# Designing a minibinder against phosphinothricin acetyltransferase

Target sequence: MPAPSATDELVLRDCEAGDIAEITAIYAQAVLTGSASFEIEPPSEIEMARRREALVAGNFPYAVAIVGGELAGYAYAGPYRPRPAYANTVESSVYVREGFQDRGIGRALMMRVIGEAEACGFRQMLAVIGDSNNRASIRLHESLGFRIIGTLQSVGWKHGRWLDTVLVQRALGPGDASPPAGAGR

Starting binder, 65 residues: MRKYRYRVEPFEQLSPDDFKFAVFAQEGHRITLIVSRIQREGDESIEELGERAVARAKAYLASQE

Modelled complex:
């Protein structure tokens, strides 16, 4: 059997510095036209590069999906909150390029980010889904073992209306069944 | 030589004989994920189809160096 070519496979790999221009464009579209991000102004490529570097420096997952040589989406996990007791909890984010949606790409990206977060020893993963009518994202997360924790009603204002956030959570690896690696006394 | 630990999960079934599998190739904390389309040939079990997906992922990764 010949080896599969890049045009026949969906391949998810580490985000590289060279990917940031396309990631910036994907996120800019989400910021300007959607409710999944509560940012109002799209960040610059320089700011997006800085965000990537912070995650990579912390050994957090940051992945891109490649289909037919094209960057079709990205996902990452990062610190949930800065206080040290949260160190074993991450928050994930996923964005799929317009034109590539509903092809399983978001699911594959999240499967990889979950897997890497587990391999790194993190114990809980959260996601914040904007808005509560984003049924596709809610279903995606539920299909990956996330549970809906609750809806924060009317916490955002964008596109001339109040927006909710839906908080979802899943355990990673053994979850809370054992102390985390490197737990102190 | 790259040394990966492999695992595989069903990803999607497109028809009774047409499947996609997600192959996880892990090196330390890093995971490369490859989703491959596998068509059932005869009476193969889901397990056997998954093994074919792993073989394809290995071939793909070998071709990338």
């Amino acid at each position: 059997m010949p080896a599969p070519s890049a045009t026949d496979e969906l391949v998810l790999r580490d985000c590289e510095a060279g990917d940031i221009a396309e990631i910036t464009a994907i996120y800019a579209q989400a910021v300007l036209t959607g409710s999944a991000s509560f940012e109002i102004e799209p960040p610059s490529e320089i700011e997006m590069a800085r965000r990537r570097e912070a995650l990579v420096a912390g050994n957090f997952p940051y992945a891109v999906a490649i289909v037919g040589g094209e960057l079709a989406g990205y996902a990452y996990a990062g610190p949930y909150r800065p206080r040290p007791a949260y160190a074993n909890t991450v928050e994930s984010s996923v964005y799929v390029r317009e034109g590539f949606q509903d092809r399983g790409i978001g699911r594959a990206l999240m499967m990889r980010v979950i897997g890497e977060a587990e391999a790194c020893g993190f114990r809980q993963m959260l996601a914040v889904i904007g808005d509560s009518n984003n049924r596709a994202s809610i279903r995606l997360h539920e299909s990956l073992g996330f549970r809906i924790i609750g809806t924060l009603q009317s916490v955002g204002w964008k596109h001339g209306r109040w927006l909710d956030t839906v908080l979802v959570q899943r355990a990673l690896g053994p979850g809370d069944a054992s102390p985390p690696a490197g737990a102190g006394r | 030589m790259r040394k990966y630990r492999y695992r595989v999960e069903p990803f999607e079934q497109l028809s009774p004989d047409d499947f996609k599998f997600a192959v996880f190739a892990q090196e330390g904390h890093r995971i490369t994920l490859i989703v491959s389309r596998i068509q059932r040939e005869g009476d193969e079990s889901i397990e056997e189809l998954g093994e074919r997906a792993v073989a394809r992922a290995k071939a793909y990764l070998a071709s990338q160096e």

The site on phosphinothricin acetyltransferase centres on a strand running from target L10 to D14, with loop residues E9 and E16 at either end and helical R112 alongside. The binder's fourth strand pairs with this strand, and its helix reaches toward target E9 and V11. All structures and binding effects here are inferred by computation rather than observed. Each variant is compared with the parent sequence, the best design up to that point.

## 1. V35->F

Evaluating V35->F suggests poorer binding to the target. Binder V35, in the fourth strand, shares backbone hydrogen bonding with target L10 and rests against its side chain. The variant cannot be placed reliably, perhaps because these surroundings leave too little room for a ring.

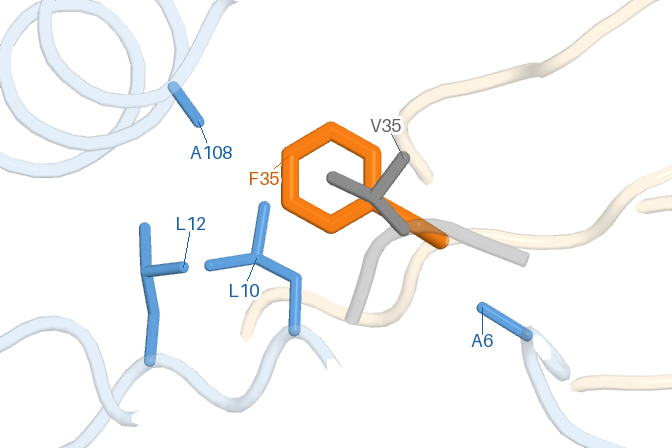
V35->F near target A6, L10, L12 and A108, with the old side chain gray, the new one orange and target residues blue. Here and below, any dashes link polar atoms that lie close in one sampled model; the description keeps to bonds found in a majority of the models.

## 2. Q26->I

With Q26->I, the binder is predicted to underperform the parent sequence. Binder Q26, in the third strand, only grazes target A119. The isoleucine variant has no dependable bound structure, a result that so marginal a contact does not explain.

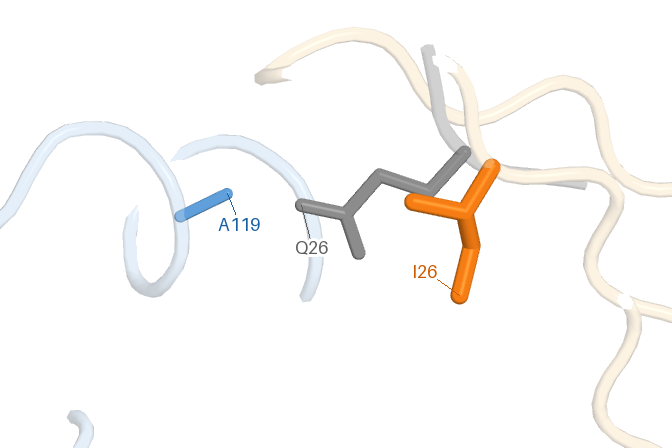
Q26->I beside target A119.

## 3. I31->Q

Predicted binding deteriorates sharply after I31->Q. Binder I31 lies against target G115 and E116, while its backbone hydrogen-bonds to R112 and E116. The variant's position is uncertain. Glutamine lacks the β-branching that favors a strand, and so may hold this backbone less well.

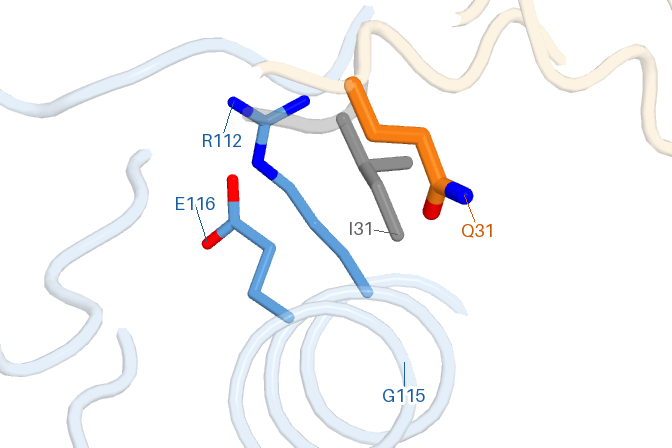
I31->Q with target R112, G115 and E116.

## 4. Q26->D and A59->M

Binding under Q26->D and A59->M is expected to be impaired. Binder Q26 merely brushes target A119, and helical A59 makes no lasting contact. No reliable complex emerges, and the contacts implicate neither substitution in particular.

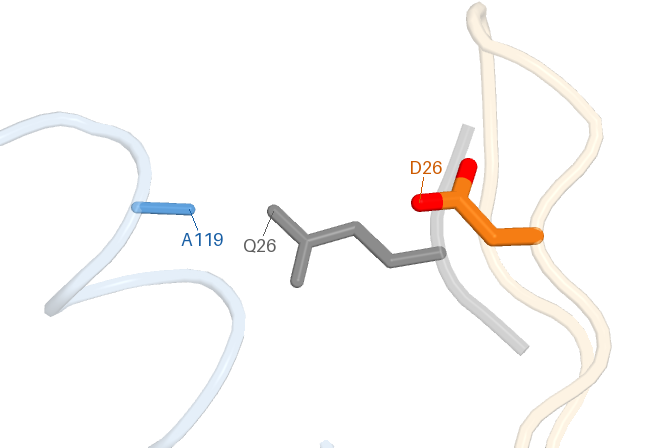
Q26->D beside target A119.

## 5. E9->Y and V35->L

Modelling E9->Y with V35->L suggests much poorer binding. The binder's own E9, in a loop, hardly reaches target M111, whereas V35 pairs with target L10. The binding mode becomes unclear. Leucine could disturb the strand pairing, but its effect cannot be separated from the tyrosine's.

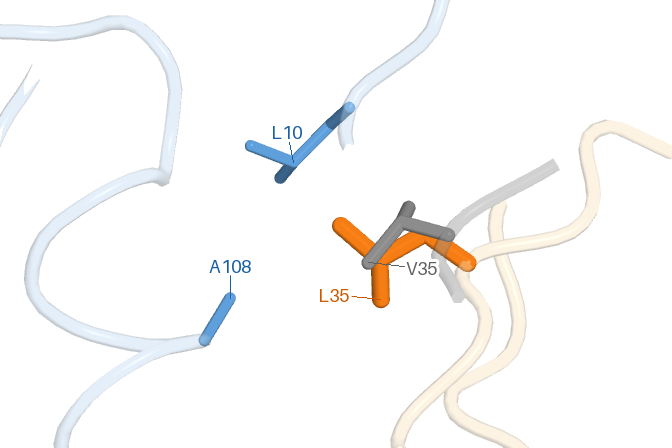
V35->L near target L10 and A108.

## 6. Y60->V

With Y60->V, the binder is predicted to outperform the parent sequence. On the binder helix, tyrosine leans on target V11, while valine meets target E9 instead. Binder S36 also gains packing against E9, although L33 loses target M111. The smaller side chain may let the binder settle closer around E9. Y60->V is carried forward.

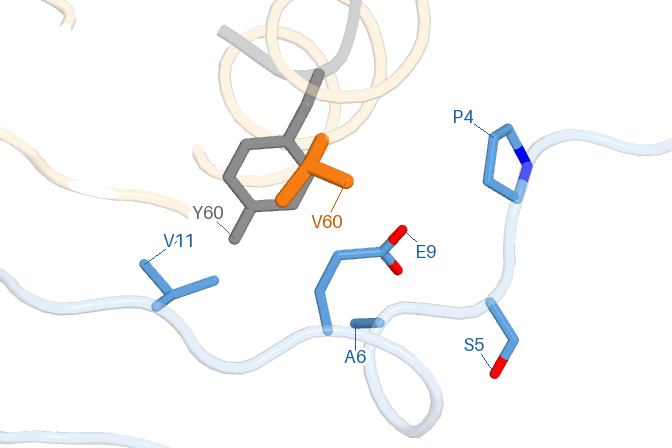
Y60->V with target P4, S5, A6, E9 and V11.

## 7. K20->M

Computed binding deteriorates after K20->M. Binder K20, in the third strand, skims target R103, and methionine finds no persistent partner. The contacts reveal little, though removing a charge could affect the binder itself.

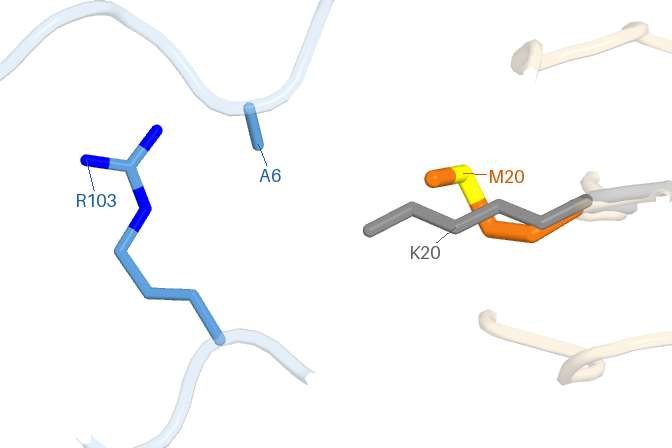
K20->M near target A6 and R103.

## 8. R56->K

Binding under R56->K is predicted to be severely impaired. Helical binder R56 rests against target P4 and E9 and forms a salt bridge with E9. Lysine keeps the charge, yet the variant has no well-defined placement. Arginine's longer reach and broad, hydrogen-bonding guanidinium group therefore seem to matter.

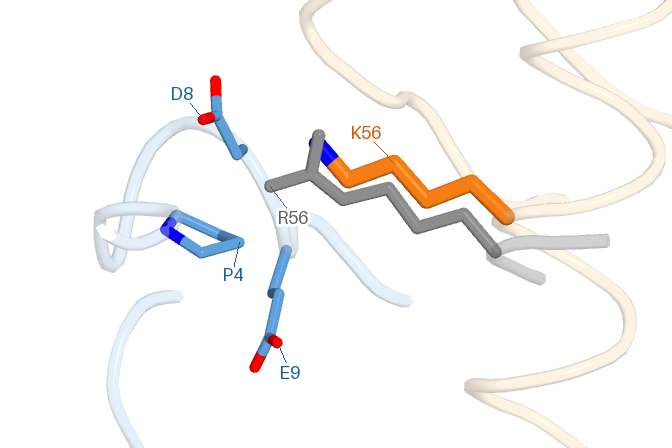
R56->K with target P4, D8 and E9.

## 9. F11->M and R56->K

Evaluating F11->M with R56->K suggests far poorer binding. Binder loop residue F11 lies against target G104, R107, A108 and M111, and its backbone hydrogen-bonds to R107. R56 supplies the salt bridge to target E9. The complex is unresolved, but R56->K does this alone, so little is learned about position 11.

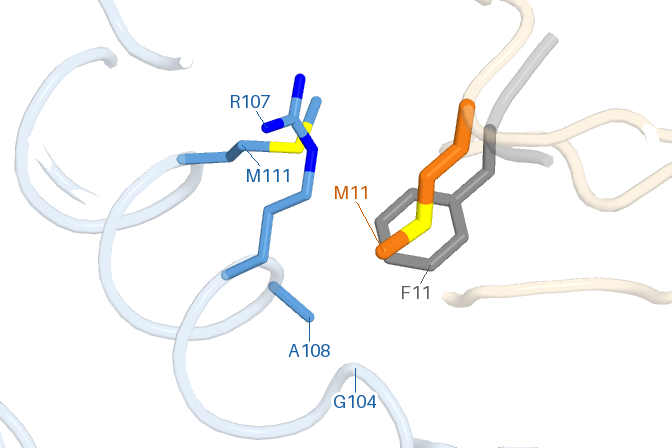
F11->M with target G104, R107, A108 and M111.

## 10. L33->M

With L33->M, the binder is expected to outperform the parent sequence. Methionine keeps leucine's backbone pairing with target L12 and its side-chain contact with L12 and R112, but gives up A108. Binder F11, F24 and H29 lose packing against target G104, M111 and A119, respectively. These losses do not explain the gain, though a flexible chain may fit more comfortably between L12 and R112. L33->M is carried forward.

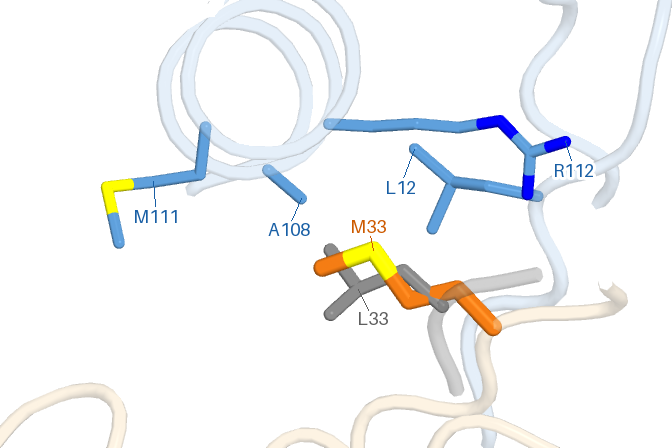
L33->M with target L12, A108, M111 and R112.

## 11. I31->F

Modelled binding deteriorates after I31->F. The backbone hydrogen bond to target R112 survives, and the ring adds packing against R112 and E116. More contact is thus no guarantee of a better design. As with glutamine, the loss of β-branching may be the cost.

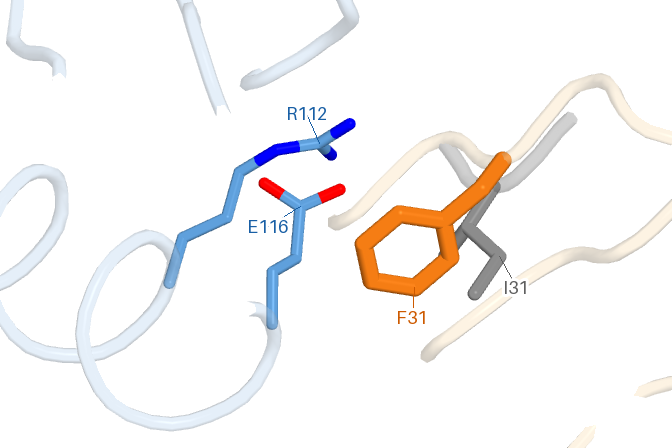
I31->F with target R112 and E116.

## 12. V35->M

Binding under V35->M is computed to be greatly impaired. Methionine retains valine's contacts with target L10, but binder F11 loses target R107 and A108, and binder M33 loses R112. The longer side chain appears to displace its neighbors without gaining a partner.

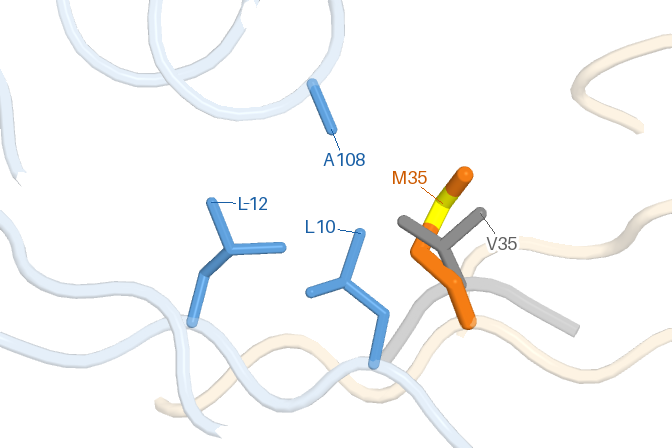
V35->M near target L10, L12 and A108.

## 13. F11->G and V35->F

Modelling F11->G with V35->F suggests better binding. Glycine gives up the binder loop's contact with target R107, A108 and M111. F35 keeps the pairing and packing with target L10 and extends to L12. Binder T32 gains packing against target R13, and R56 against target E9.

V35->F alone fares worse in the starting sequence, so context matters. Removing the ring at position 11 may make room for one at 35, but positions 33 and 60 have also changed, and F11->G is untested alone. Both substitutions are carried forward.

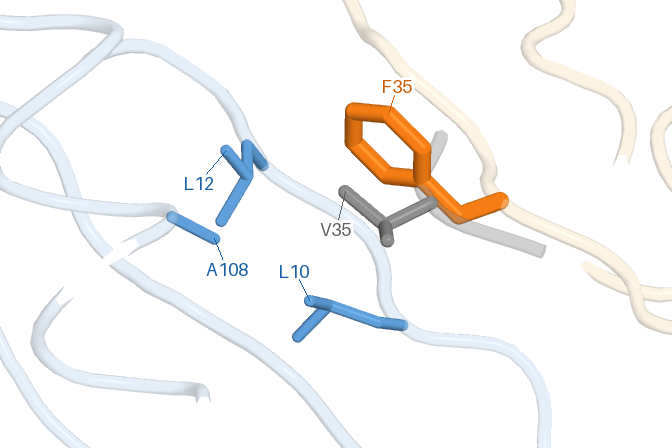
V35->F with target L10, L12 and A108.

## 14. I34->F and R56->K

With I34->F and R56->K, the binder is predicted to fall far below the parent sequence. Binder I34, in the fourth strand, contacts target E9 and V11, and R56 makes the salt bridge to E9. The variant cannot be positioned with confidence. The lysine could account for this, leaving the ring's effect unknown.

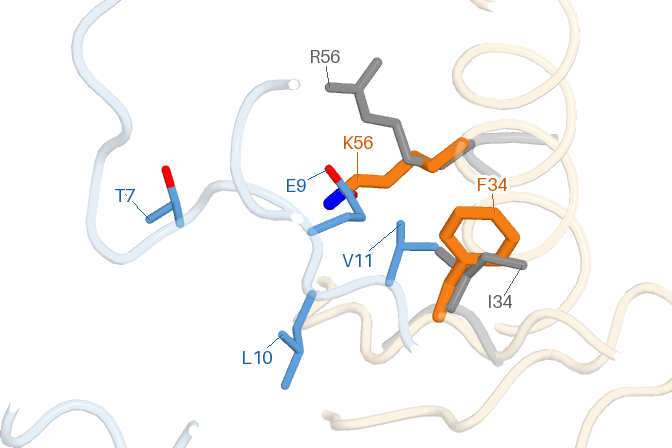
I34->F and R56->K laid onto the earlier design's pose, with target T7, E9, L10 and V11.

## 15. F35->H and R56->D

Predicted binding deteriorates steeply after F35->H and R56->D. Histidine is more polar than the phenylalanine that covers target L10 and L12, and aspartate replaces the partner of target E9 with a like charge. Either could explain why no clear complex forms in the model.

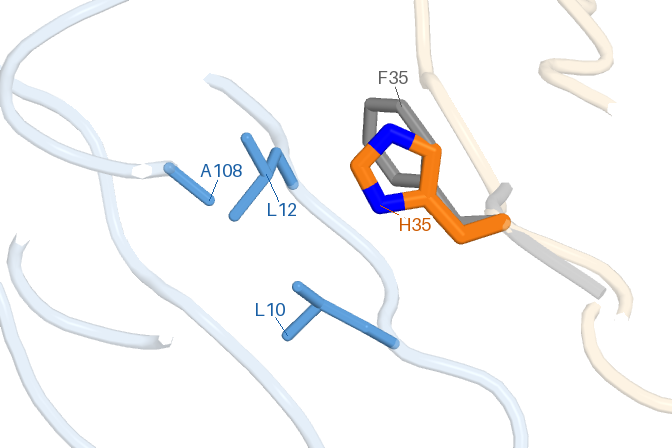
F35->H laid onto the earlier design's pose, with target L10, L12 and A108.

## 16. I34->M and R56->N

Binding under I34->M and R56->N is expected to be heavily impaired, and the bound arrangement is uncertain. Methionine removes the β-branched side chain over target E9 and V11, while short, neutral asparagine cannot form the salt bridge to E9. Arginine loss is a plausible cause, though it is not isolated here.

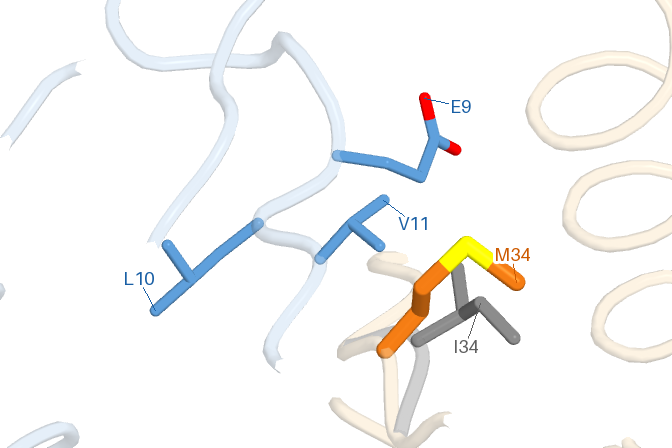
I34->M laid onto the earlier design's pose, with target E9, L10 and V11.

## 17. F35->W and R56->H

Evaluating F35->W with R56->H suggests much poorer binding. Tryptophan enlarges the ring facing target L10 and L12, while histidine is shorter than arginine and mostly uncharged, a poor match for target E9. With no trustworthy placement and the arginine gone, tryptophan cannot be judged separately.

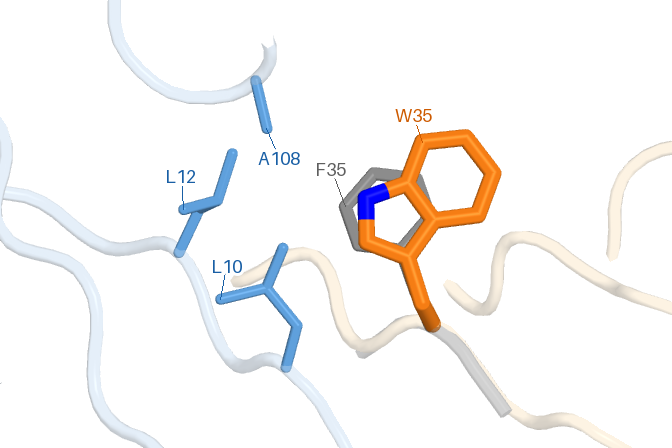
F35->W laid onto the earlier design's pose, with target L10, L12 and A108.

## 18. I31->L and F35->M

With I31->L and F35->M, the binder is predicted to underperform the parent sequence. L31 keeps the backbone hydrogen bond to target R112. M35 still pairs with and touches target L10, but does not reach L12. Reduced coverage of the leucines, lost β-branching at 31, or both may be responsible.

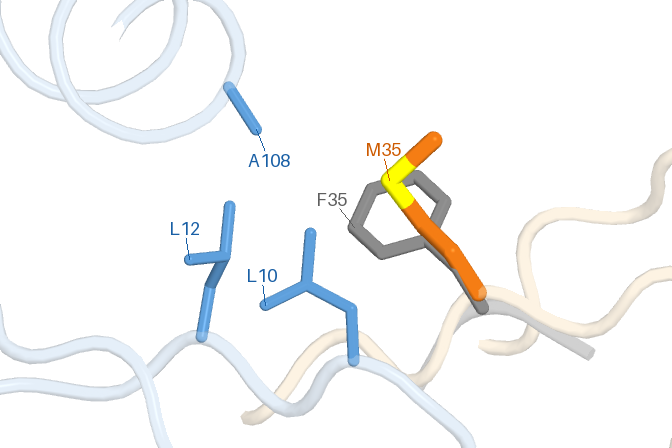
F35->M with target L10, L12 and A108.

## What this target wants from a binder

The best design is variant 13, which carries F11->G, L33->M, V35->F and Y60->V. It has a confidently modelled interface and is predicted to bind far better than the starting binder.

Final sequence: MRKYRYRVEPGEQLSPDDFKFAVFAQEGHRITMIFSRIQREGDESIEELGERAVARAKAVLASQE

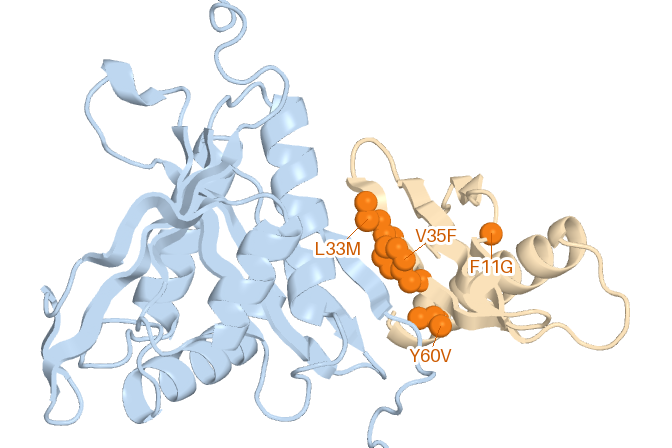
The final complex, with the target pale blue, the binder pale orange and side chains that differ from the start as orange spheres.

The predictions favor an interface built on strand pairing, with the backbones of binder positions 33 and 35 bonded to target L12 and L10. Flexible methionine suits position 33, against target L12 and R112. Phenylalanine at 35 covers both leucines, but is favored only in the later background that includes G11. Position 31, whose backbone bonds to target R112, does best with β-branched isoleucine.

Around target E9, the predictions favor arginine at binder position 56 and a small hydrophobic valine at 60, supported by I34 and a hydrogen bond from S36. Farther along the strand, binder T32 touches target R13 and R30 forms a salt bridge with target E16, though neither is varied.

Above all, the predictions argue against replacing R56, since every variant lacking it fares far worse, even with lysine. They also disfavor glutamine or phenylalanine at 31, methionine at 35, a larger side chain at 35 while F11 remains, and the hydrophobic substitutions tried at peripheral positions 20 and 26.